Researcher: The site on this lysozyme from Prevotella pallens mixes greasy helix surfaces, loops with exposed backbone, and charges of both signs. How can a 71-residue minibinder satisfy all of them?

Target: MKNLLKTILCQRNNGITKQEANDLFISDLSVTEEGLRRRVKVPLFQCEFDALVSLLYNAGVDLKAPNLFTHLKNKEYQAAAEEFKDIINRGTASEKGLRNRRLKEVDIFNNSNYINN

Starting binder: MDIFDIFAALGGSGSKKKASKIIQDAFKKALKSDKKAKKSNKLFSKRKPVPKKRKPSELGRLQILYLILQD

Computed backbone of the complex, before any changes:
């Protein structure tokens, strides 16, 4: 995340095109997409896939959330969505912000409602 | 969506506000398109396997960029 921002800002000063900036972002996301493909074998709606990519991009491709991935394996999509709410770094300074972020991701997963502004 | 303009706006003081406006404008445009299709897609759509080349939608990419600004 921060490495992508630094890379694009540095490349902007060197005359990077709009297409090249978009390609760098897509390339950065591909790491998360590949990890998700390895861990989730069940069918997904696009909004469910988008929400999972957002979660893993933020929390790390190696996220340890055994209940979430077990629910996905069993096609228990509603239960999987509820597990997002526990991935908030409880007890840290980040908890409040992550709780809000997970709720937005759950709304994408369950209802295909992107950005509630 | 022009991600270059978003990251270019992040390059100075106050740049997060400018980047947020660009993202919100892109969302409004993409959301109008998504709302027109969403009910019929939900009724007749089905879940699909996660293939090797599946990519996030434009709305999904915009959501990720928006969340980066919240950090």
């Amino acid at each position: 995340m921060k490495n992508l921002l630094k890379t694009i800002l540095c490349q902007r000063n060197n005359g990077i095109t709009k297409q090249e900036a978009n390609d760098l972002f897509i390339s950065d996301l591909s790491v998360t997409e590949e990890g998700l493909r390895r861990r989730v074998k069940v069918p997904l709606f696009q909004c469910e896939f988008d929400a999972l990519v957002s979660l893993l991009y933020n929390a790390g491709v190696d996220l340890k959330a055994p209940n979430l991935f077990t629910h996905l394996k069993n096609k228990e999509y509603q239960a999987a969505a509820e597990e997002f709410k526990d991935i908030i770094n409880r007890g840290t300074a980040s908890e409040k912000g992550l709780r809000n972020r997970r709720l937005k991701e759950v709304d994408i997963f369950n209802n295909s409602n992107y950005i509630n502004n | 969506m022009d991600i270059f303009d978003i990251f270019a706006a992040l390059g100075g003081s106050g740049s997060k506000k400018k980047a947020s406006k660009i993202i919100q404008d892109a969302f409004k445009k993409a959301l109008k398109s998504d709302k027109k299709a969403k009910k019929s897609n939900k009724l007749f759509s089905k879940r699909k396997p996660v293939p090797k080349k599946r990519k996030p939608s434009e709305l999904g990419r915009l959501q990720i960029l928006y969340l980066i600004l919240q950090d």

Modeller: It has to match each patch in shape and polarity. Every structure and binding outcome here is a computational prediction, not a measurement.

Researcher: Could F27M+K48T in the binder weaken the interaction?

Modeller: Unlikely; it is predicted to strengthen it, and becomes the current lead. In helix 2, M27 rests against target Y114 and I115 as phenylalanine does. Loop residue T48 keeps the backbone hydrogen bond to target L44. Elsewhere, binder K42 gains contact with target C47, E48 and N110, but neither substitution can be credited alone.

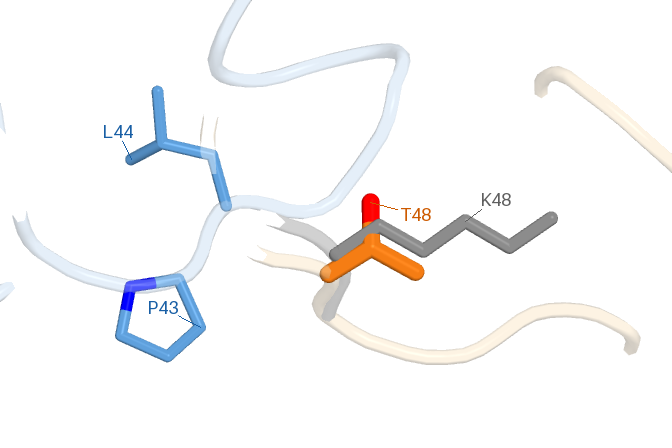
K48T beside target P43 and L44, with the old side chain gray, the new one orange and the target's residues blue. Dashes in these pictures mark polar contacts in a single prediction; some don't hold up in repeat predictions, and the text doesn't count them.

Researcher: Evaluate K42R+R47K: better, worse or equivalent?

Modeller: Worse, by prediction. In the binder's loop, K47 retains arginine's contacts, including the salt bridge to target E48. R42 keeps only target F45, losing lysine's salt bridge to E48 and hydrogen bonds to F109, N110 and S112. The broader arginine tip may fit poorly there.

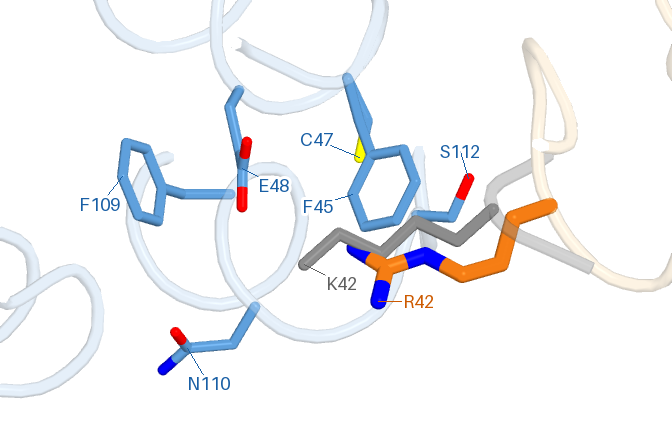
K42R with target F45, C47, E48, F109, N110 and S112.

Researcher: Assess whether L31I+K46R damages binding.

Modeller: It does; predicted binding suffers. I31 in helix 2 newly reaches target I115, while loop position 46 stays peripheral. Binder K42 loses its packing against target F45, C47 and E48, though the cause of the decline is unclear.

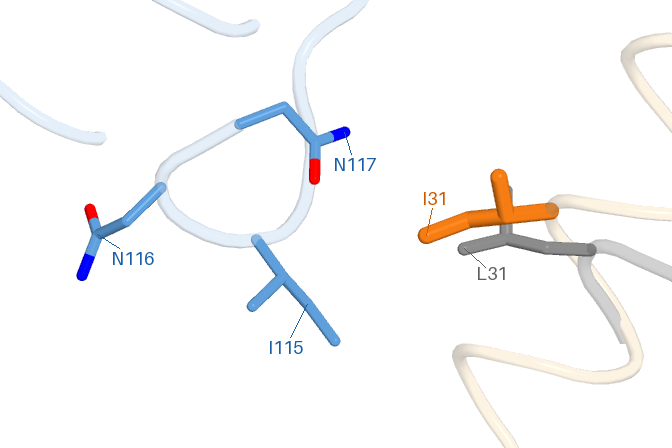
L31I near target I115, N116 and N117.

Researcher: Could L59R+Q63T weaken the interaction?

Modeller: Unlikely; it should stay similar in the model, so the current lead stands. In helix 3, R59 still lies against target Y114, perhaps using its carbon stem in place of leucine. T63 keeps target I108 and adds I115. Binder K42 loses the same packing as in the previous trial, so that loss need not be costly.

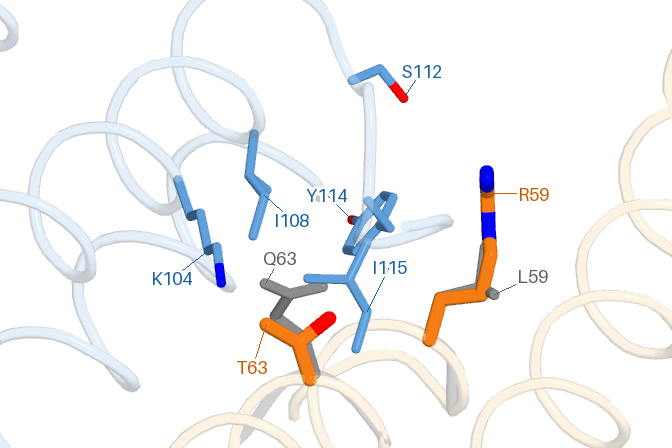
Q63T and L59R near target I108, Y114 and I115.

Researcher: How does F7Y+R54Y compare?

Modeller: It is a worse binder in the prediction. In helix 1, Y7 keeps target I8 but loses L5, and its hydroxyl may suit that greasy patch poorly. Loop residue Y54 trades a backbone hydrogen bond with target R37 for bonding and packing with L44. Either could be responsible.

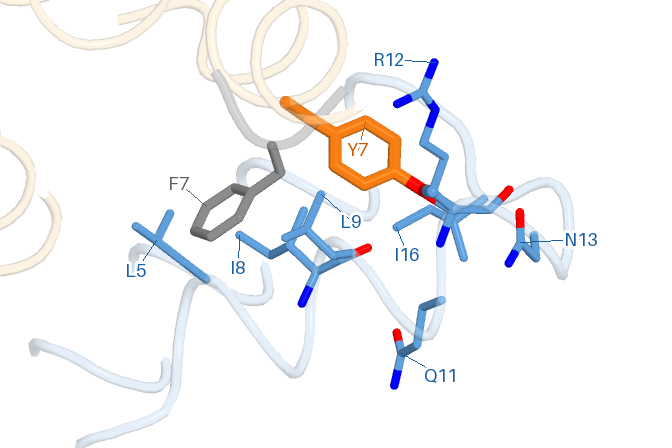
F7Y near target L5, I8 and L9.

Researcher: Does F7N+P56Y damage binding?

Modeller: It does; computed binding falls. Small, polar N7 gives up target L5 and I8 and only grazes L9. In the loop, Y56 extends proline's contact with target E33 to L29, F49 and V53, while binder K55 loses its hydrogen bond to target Q46. Both trials replacing F7 fare worse, suggesting a preference for a nonpolar ring, though neither isolates it.

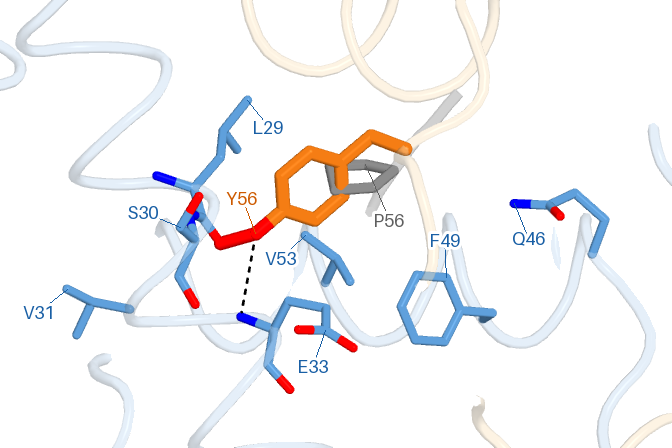
P56Y among target L29, E33, F49 and V53.

Researcher: Could R54H+Y66K weaken the interaction?

Modeller: Yes, the prediction is weaker binding. H54 keeps the backbone bond to target R37 and bonds to Q46, but leaves F49. In helix 3, K66 hydrogen-bonds to target Y114 and N117, where tyrosine only brushes K104. Exposed hydrogen bonds compete with water, so these may not repay the lost packing.

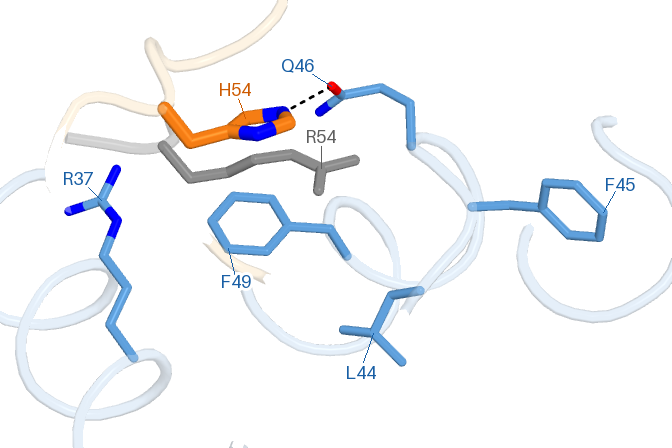
R54H near target R37, Q46 and F49.

Researcher: Evaluate K53E+P56T+I68D.

Modeller: A better predicted binder, and now the current lead. Loop position 53 remains at the fringe of target R37. T56 hydrogen-bonds to target E33 through both backbone and side chain, which proline cannot do, and touches D50. In helix 3, D68 replaces a loosely engaged isoleucine and forms a salt bridge with target R101. Both new pairings plausibly help, but their shares are unknown.

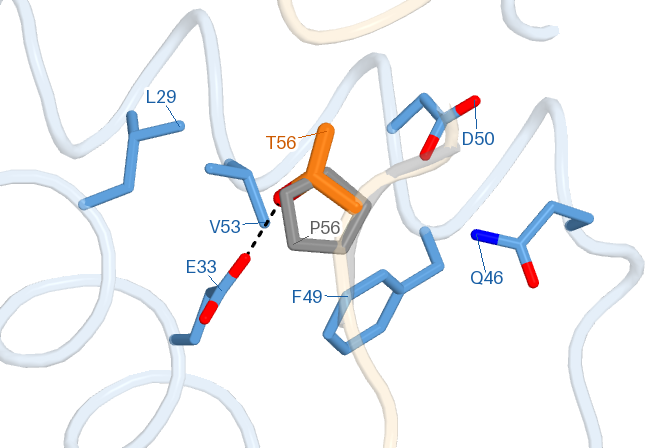
P56T beside target E33 and D50.

Researcher: Assess whether V50I+L59F damages binding.

Modeller: It does, according to the model. Loop residue I50 keeps target R37, L44 and F49 and adds V40, while F59 stays against Y114. Farther off, binder F4 loses target I16. The larger side chains may shift the fit, but the local contacts do not explain the result.

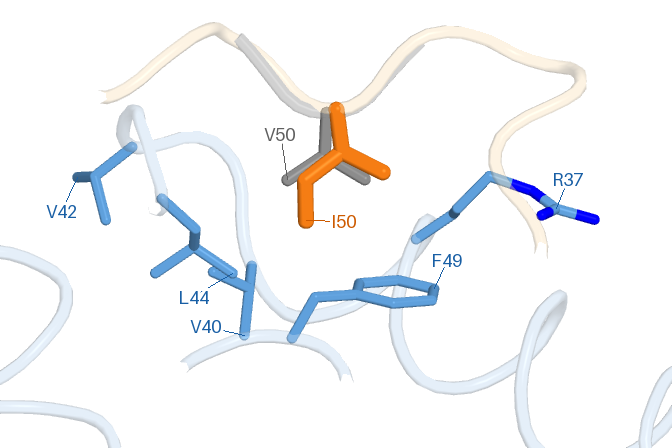
V50I among target R37, V40, L44 and F49.

Researcher: Could I64M+L69Y weaken the interaction?

Modeller: Yes, it is expected to. In helix 3, M64 exchanges target V53 for L29 while keeping S54 and Y57, and Y69 settles against L5. Helix 1 also rearranges, with binder D2 losing its salt bridge to target K18. Flexible methionine may fill this hydrophobic site less snugly than branched isoleucine.

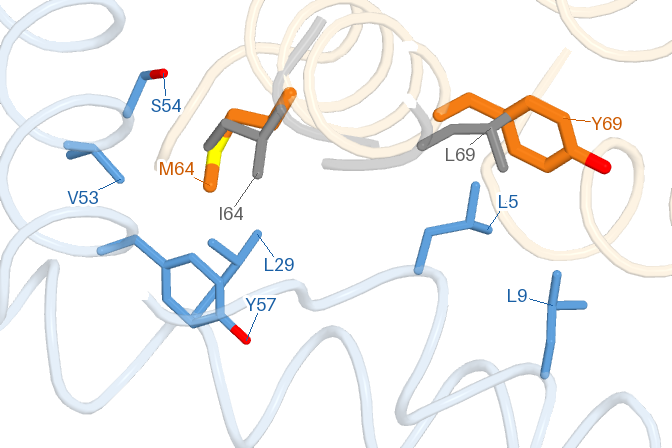
I64M and L69Y near target L5, L29, V53, S54 and Y57.

Researcher: Is F4A+G11L better, worse or equivalent?

Modeller: Better in the prediction, so it becomes the current lead. A4 gives up phenylalanine's contacts with target I16, T17, K18 and A21 and touches N22. L11 covers target R12 and I16, which glycine cannot, and its backbone bonds to R12. Binder F7 gains target K18, A21 and N22. Moving the bulk along helix 1 seems to reseat it favorably, even though binder D2 again loses its salt bridge.

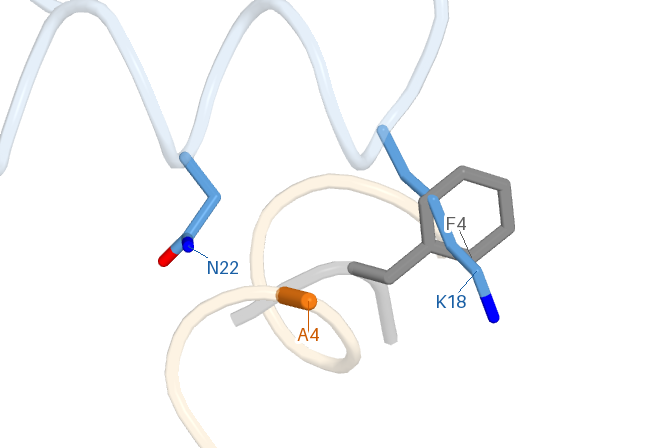
F4A near target K18 and N22, with the old binder laid onto the new pose.

Researcher: Does R54S+Q63K damage binding?

Modeller: It doesn't; predicted binding is stable, and the current lead stays. S54 retains the backbone bond to target R37 and contact with F49, but loses arginine's bond to L44. K63 keeps glutamine's contacts with target I108 and Y114 and adds hydrogen bonds to N116 and the Y114 backbone. A gain and a loss may cancel.

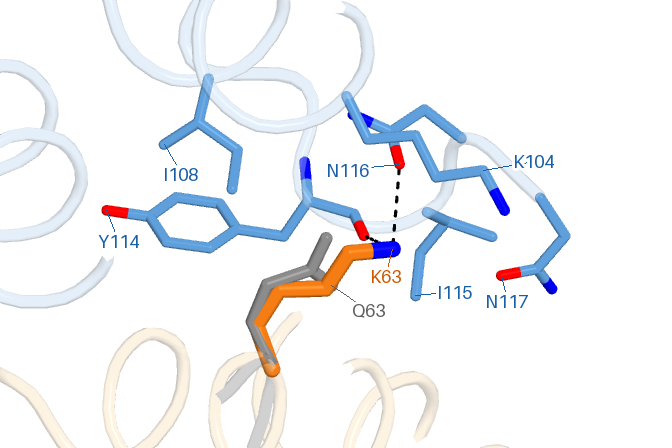
Q63K with target I108, Y114 and N116.

Researcher: Could A19R+Q63K weaken the interaction?

Modeller: Unlikely; it is predicted to strengthen it, and takes over as the current lead. K63 makes the same bonds, now with binder R54 intact. In helix 2, R19 reaches target L9 where alanine has no lasting contact, although it approaches the like-charged R12. Binder D68 and D71 gain hydrogen bonds to target L4 and K6. The benefit could come from R19, K63 or both.

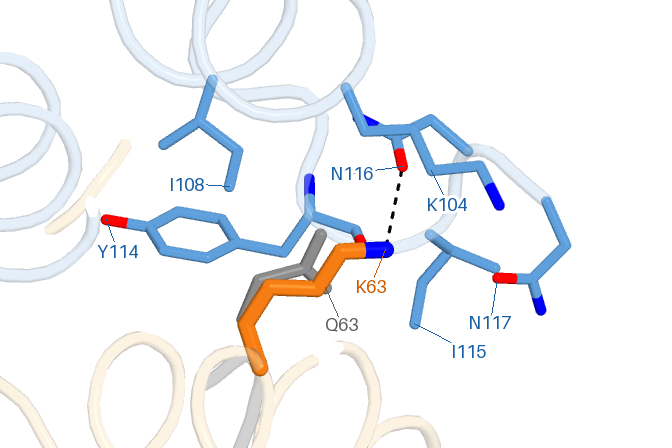
Q63K near target I108, Y114 and N116.

Researcher: Evaluate K39A+N41P.

Modeller: Equivalent by prediction, and not carried forward. Neither loop position engages the target before or after, which probably explains why removing a charge and stiffening the backbone matter little.

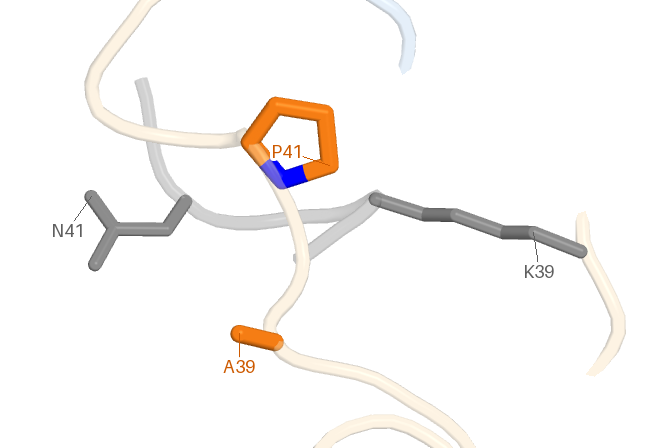
N41P and K39A, with the old binder laid onto the new pose and no target residue close enough to draw.

Researcher: Assess whether K42A+R61K damages binding.

Modeller: It doesn't; modelled binding holds level, leaving the current lead unchanged. Binder K42 is already off the target in this design, so alanine removes no contact. In helix 3, K61 lies across target F25 and L29 like arginine and adds I26. Either long carbon stem seems adequate.

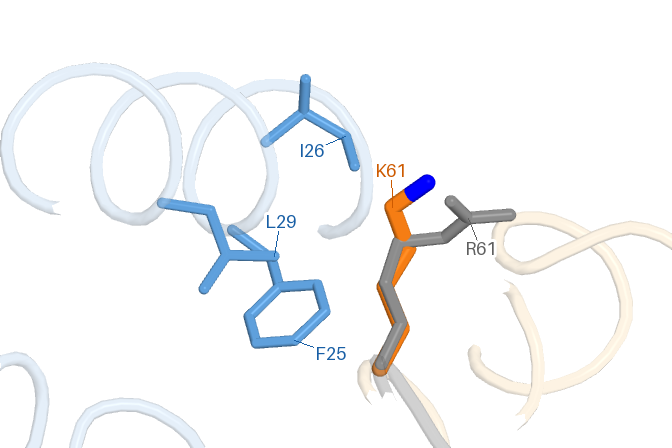
R61K against target F25, I26 and L29.

Researcher: Could S13A+K42V weaken the interaction?

Modeller: Unlikely; the prediction stays similar, and neither substitution is kept. Loop position 13 only skims target R12 as serine or alanine, and V42 remains unengaged.

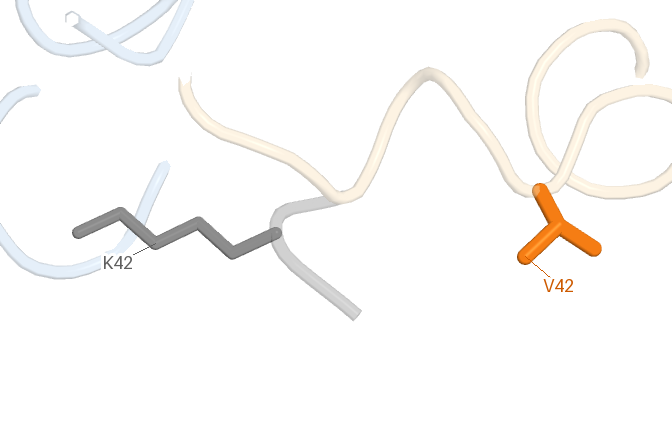
K42V, with the old binder laid onto the new pose and no target residue near enough to draw.

Researcher: How does S40G+T48V compare?

Modeller: It is computed to be equivalent, so the current lead remains. Loop position 40 is off the interface either way. V48 preserves the backbone bond to target L44, as lysine and threonine do, suggesting that the main chain does the work here.

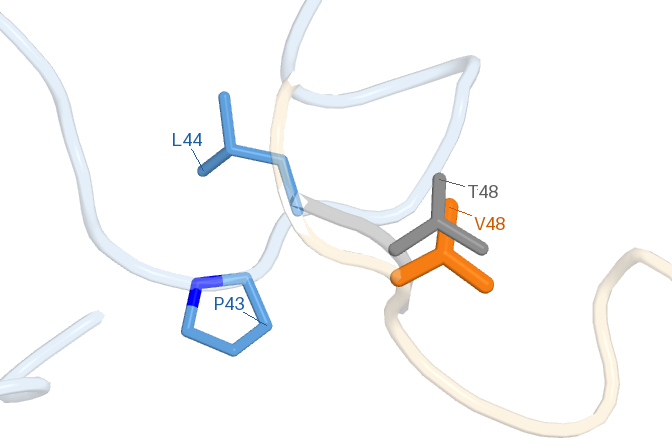
T48V beside target P43 and L44.

Researcher: Does G12L+E53A damage binding?

Modeller: It doesn't; predicted binding is steady, and the pair is not adopted. L12 in helix 1 just reaches target R12, which glycine does not. A53 grazes target R37 as glutamate does, so that negative charge appears dispensable.

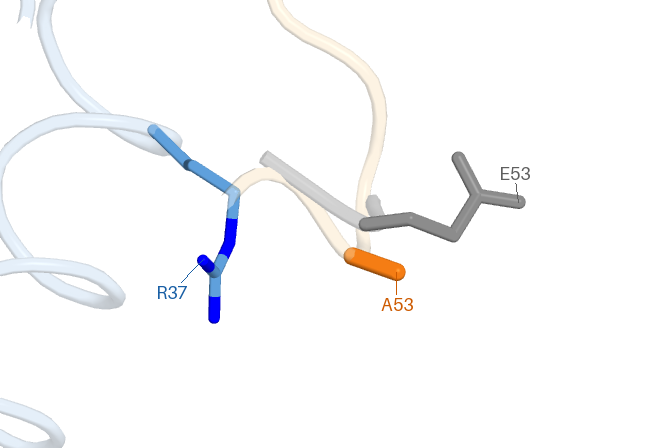
E53A near target R37.

Researcher: Which design comes out best?

Modeller: The one carrying F4A+G11L+A19R+F27M+K48T+K53E+P56T+Q63K+I68D. It is predicted to bind far better than the start, with a confidently modelled interface.

Final binder: MDIADIFAALLGSGSKKKRSKIIQDAMKKALKSDKKAKKSNKLFSKRTPVPKERKTSELGRLKILYLDLQD

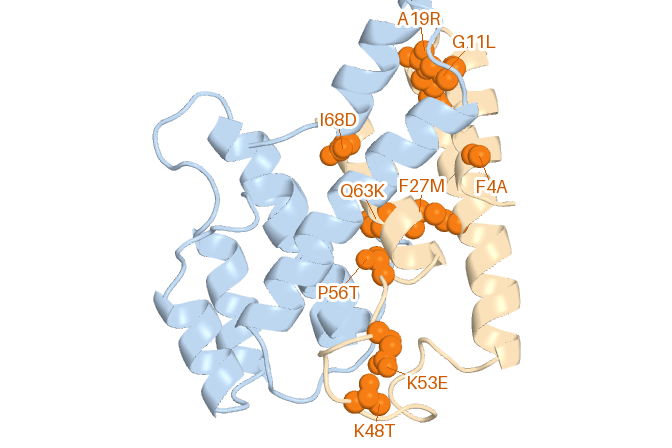
The final complex, with the target pale blue, the binder pale orange and side chains that differ from the start as orange spheres.

Researcher: What does this target want from a binder?

Modeller: The predictions favor nonpolar side chains on its greasy patches, although no substitution is tested alone. Binder F7 covers target I8, A21 and F25, and L11 covers R12 and I16, paired with a small residue at binder position 4. Binder M27 meets target Y114 and I115, V50 meets L44 and F49, and I64 meets F25 and Y57. Long carbon stems suit binder positions 19 and 61.

For polar contacts, they favor binder R47 against target E48, T56 against E33, S57 against D50, K63 against N116 and D68 against R101. The binder's loop backbone should stay placed to bond with target R37, L44 and Q46. In the final design, binder positions 39 to 42, 48 and 53 tolerate the replacements tried.

The predictions argue against polar replacements for binder F7, rings at 54 or 56, extra bulk at 50 together with 59, and methionine at 64 together with tyrosine at 69. Several of those variants add contacts yet fare worse, so fit appears to matter more than added contact.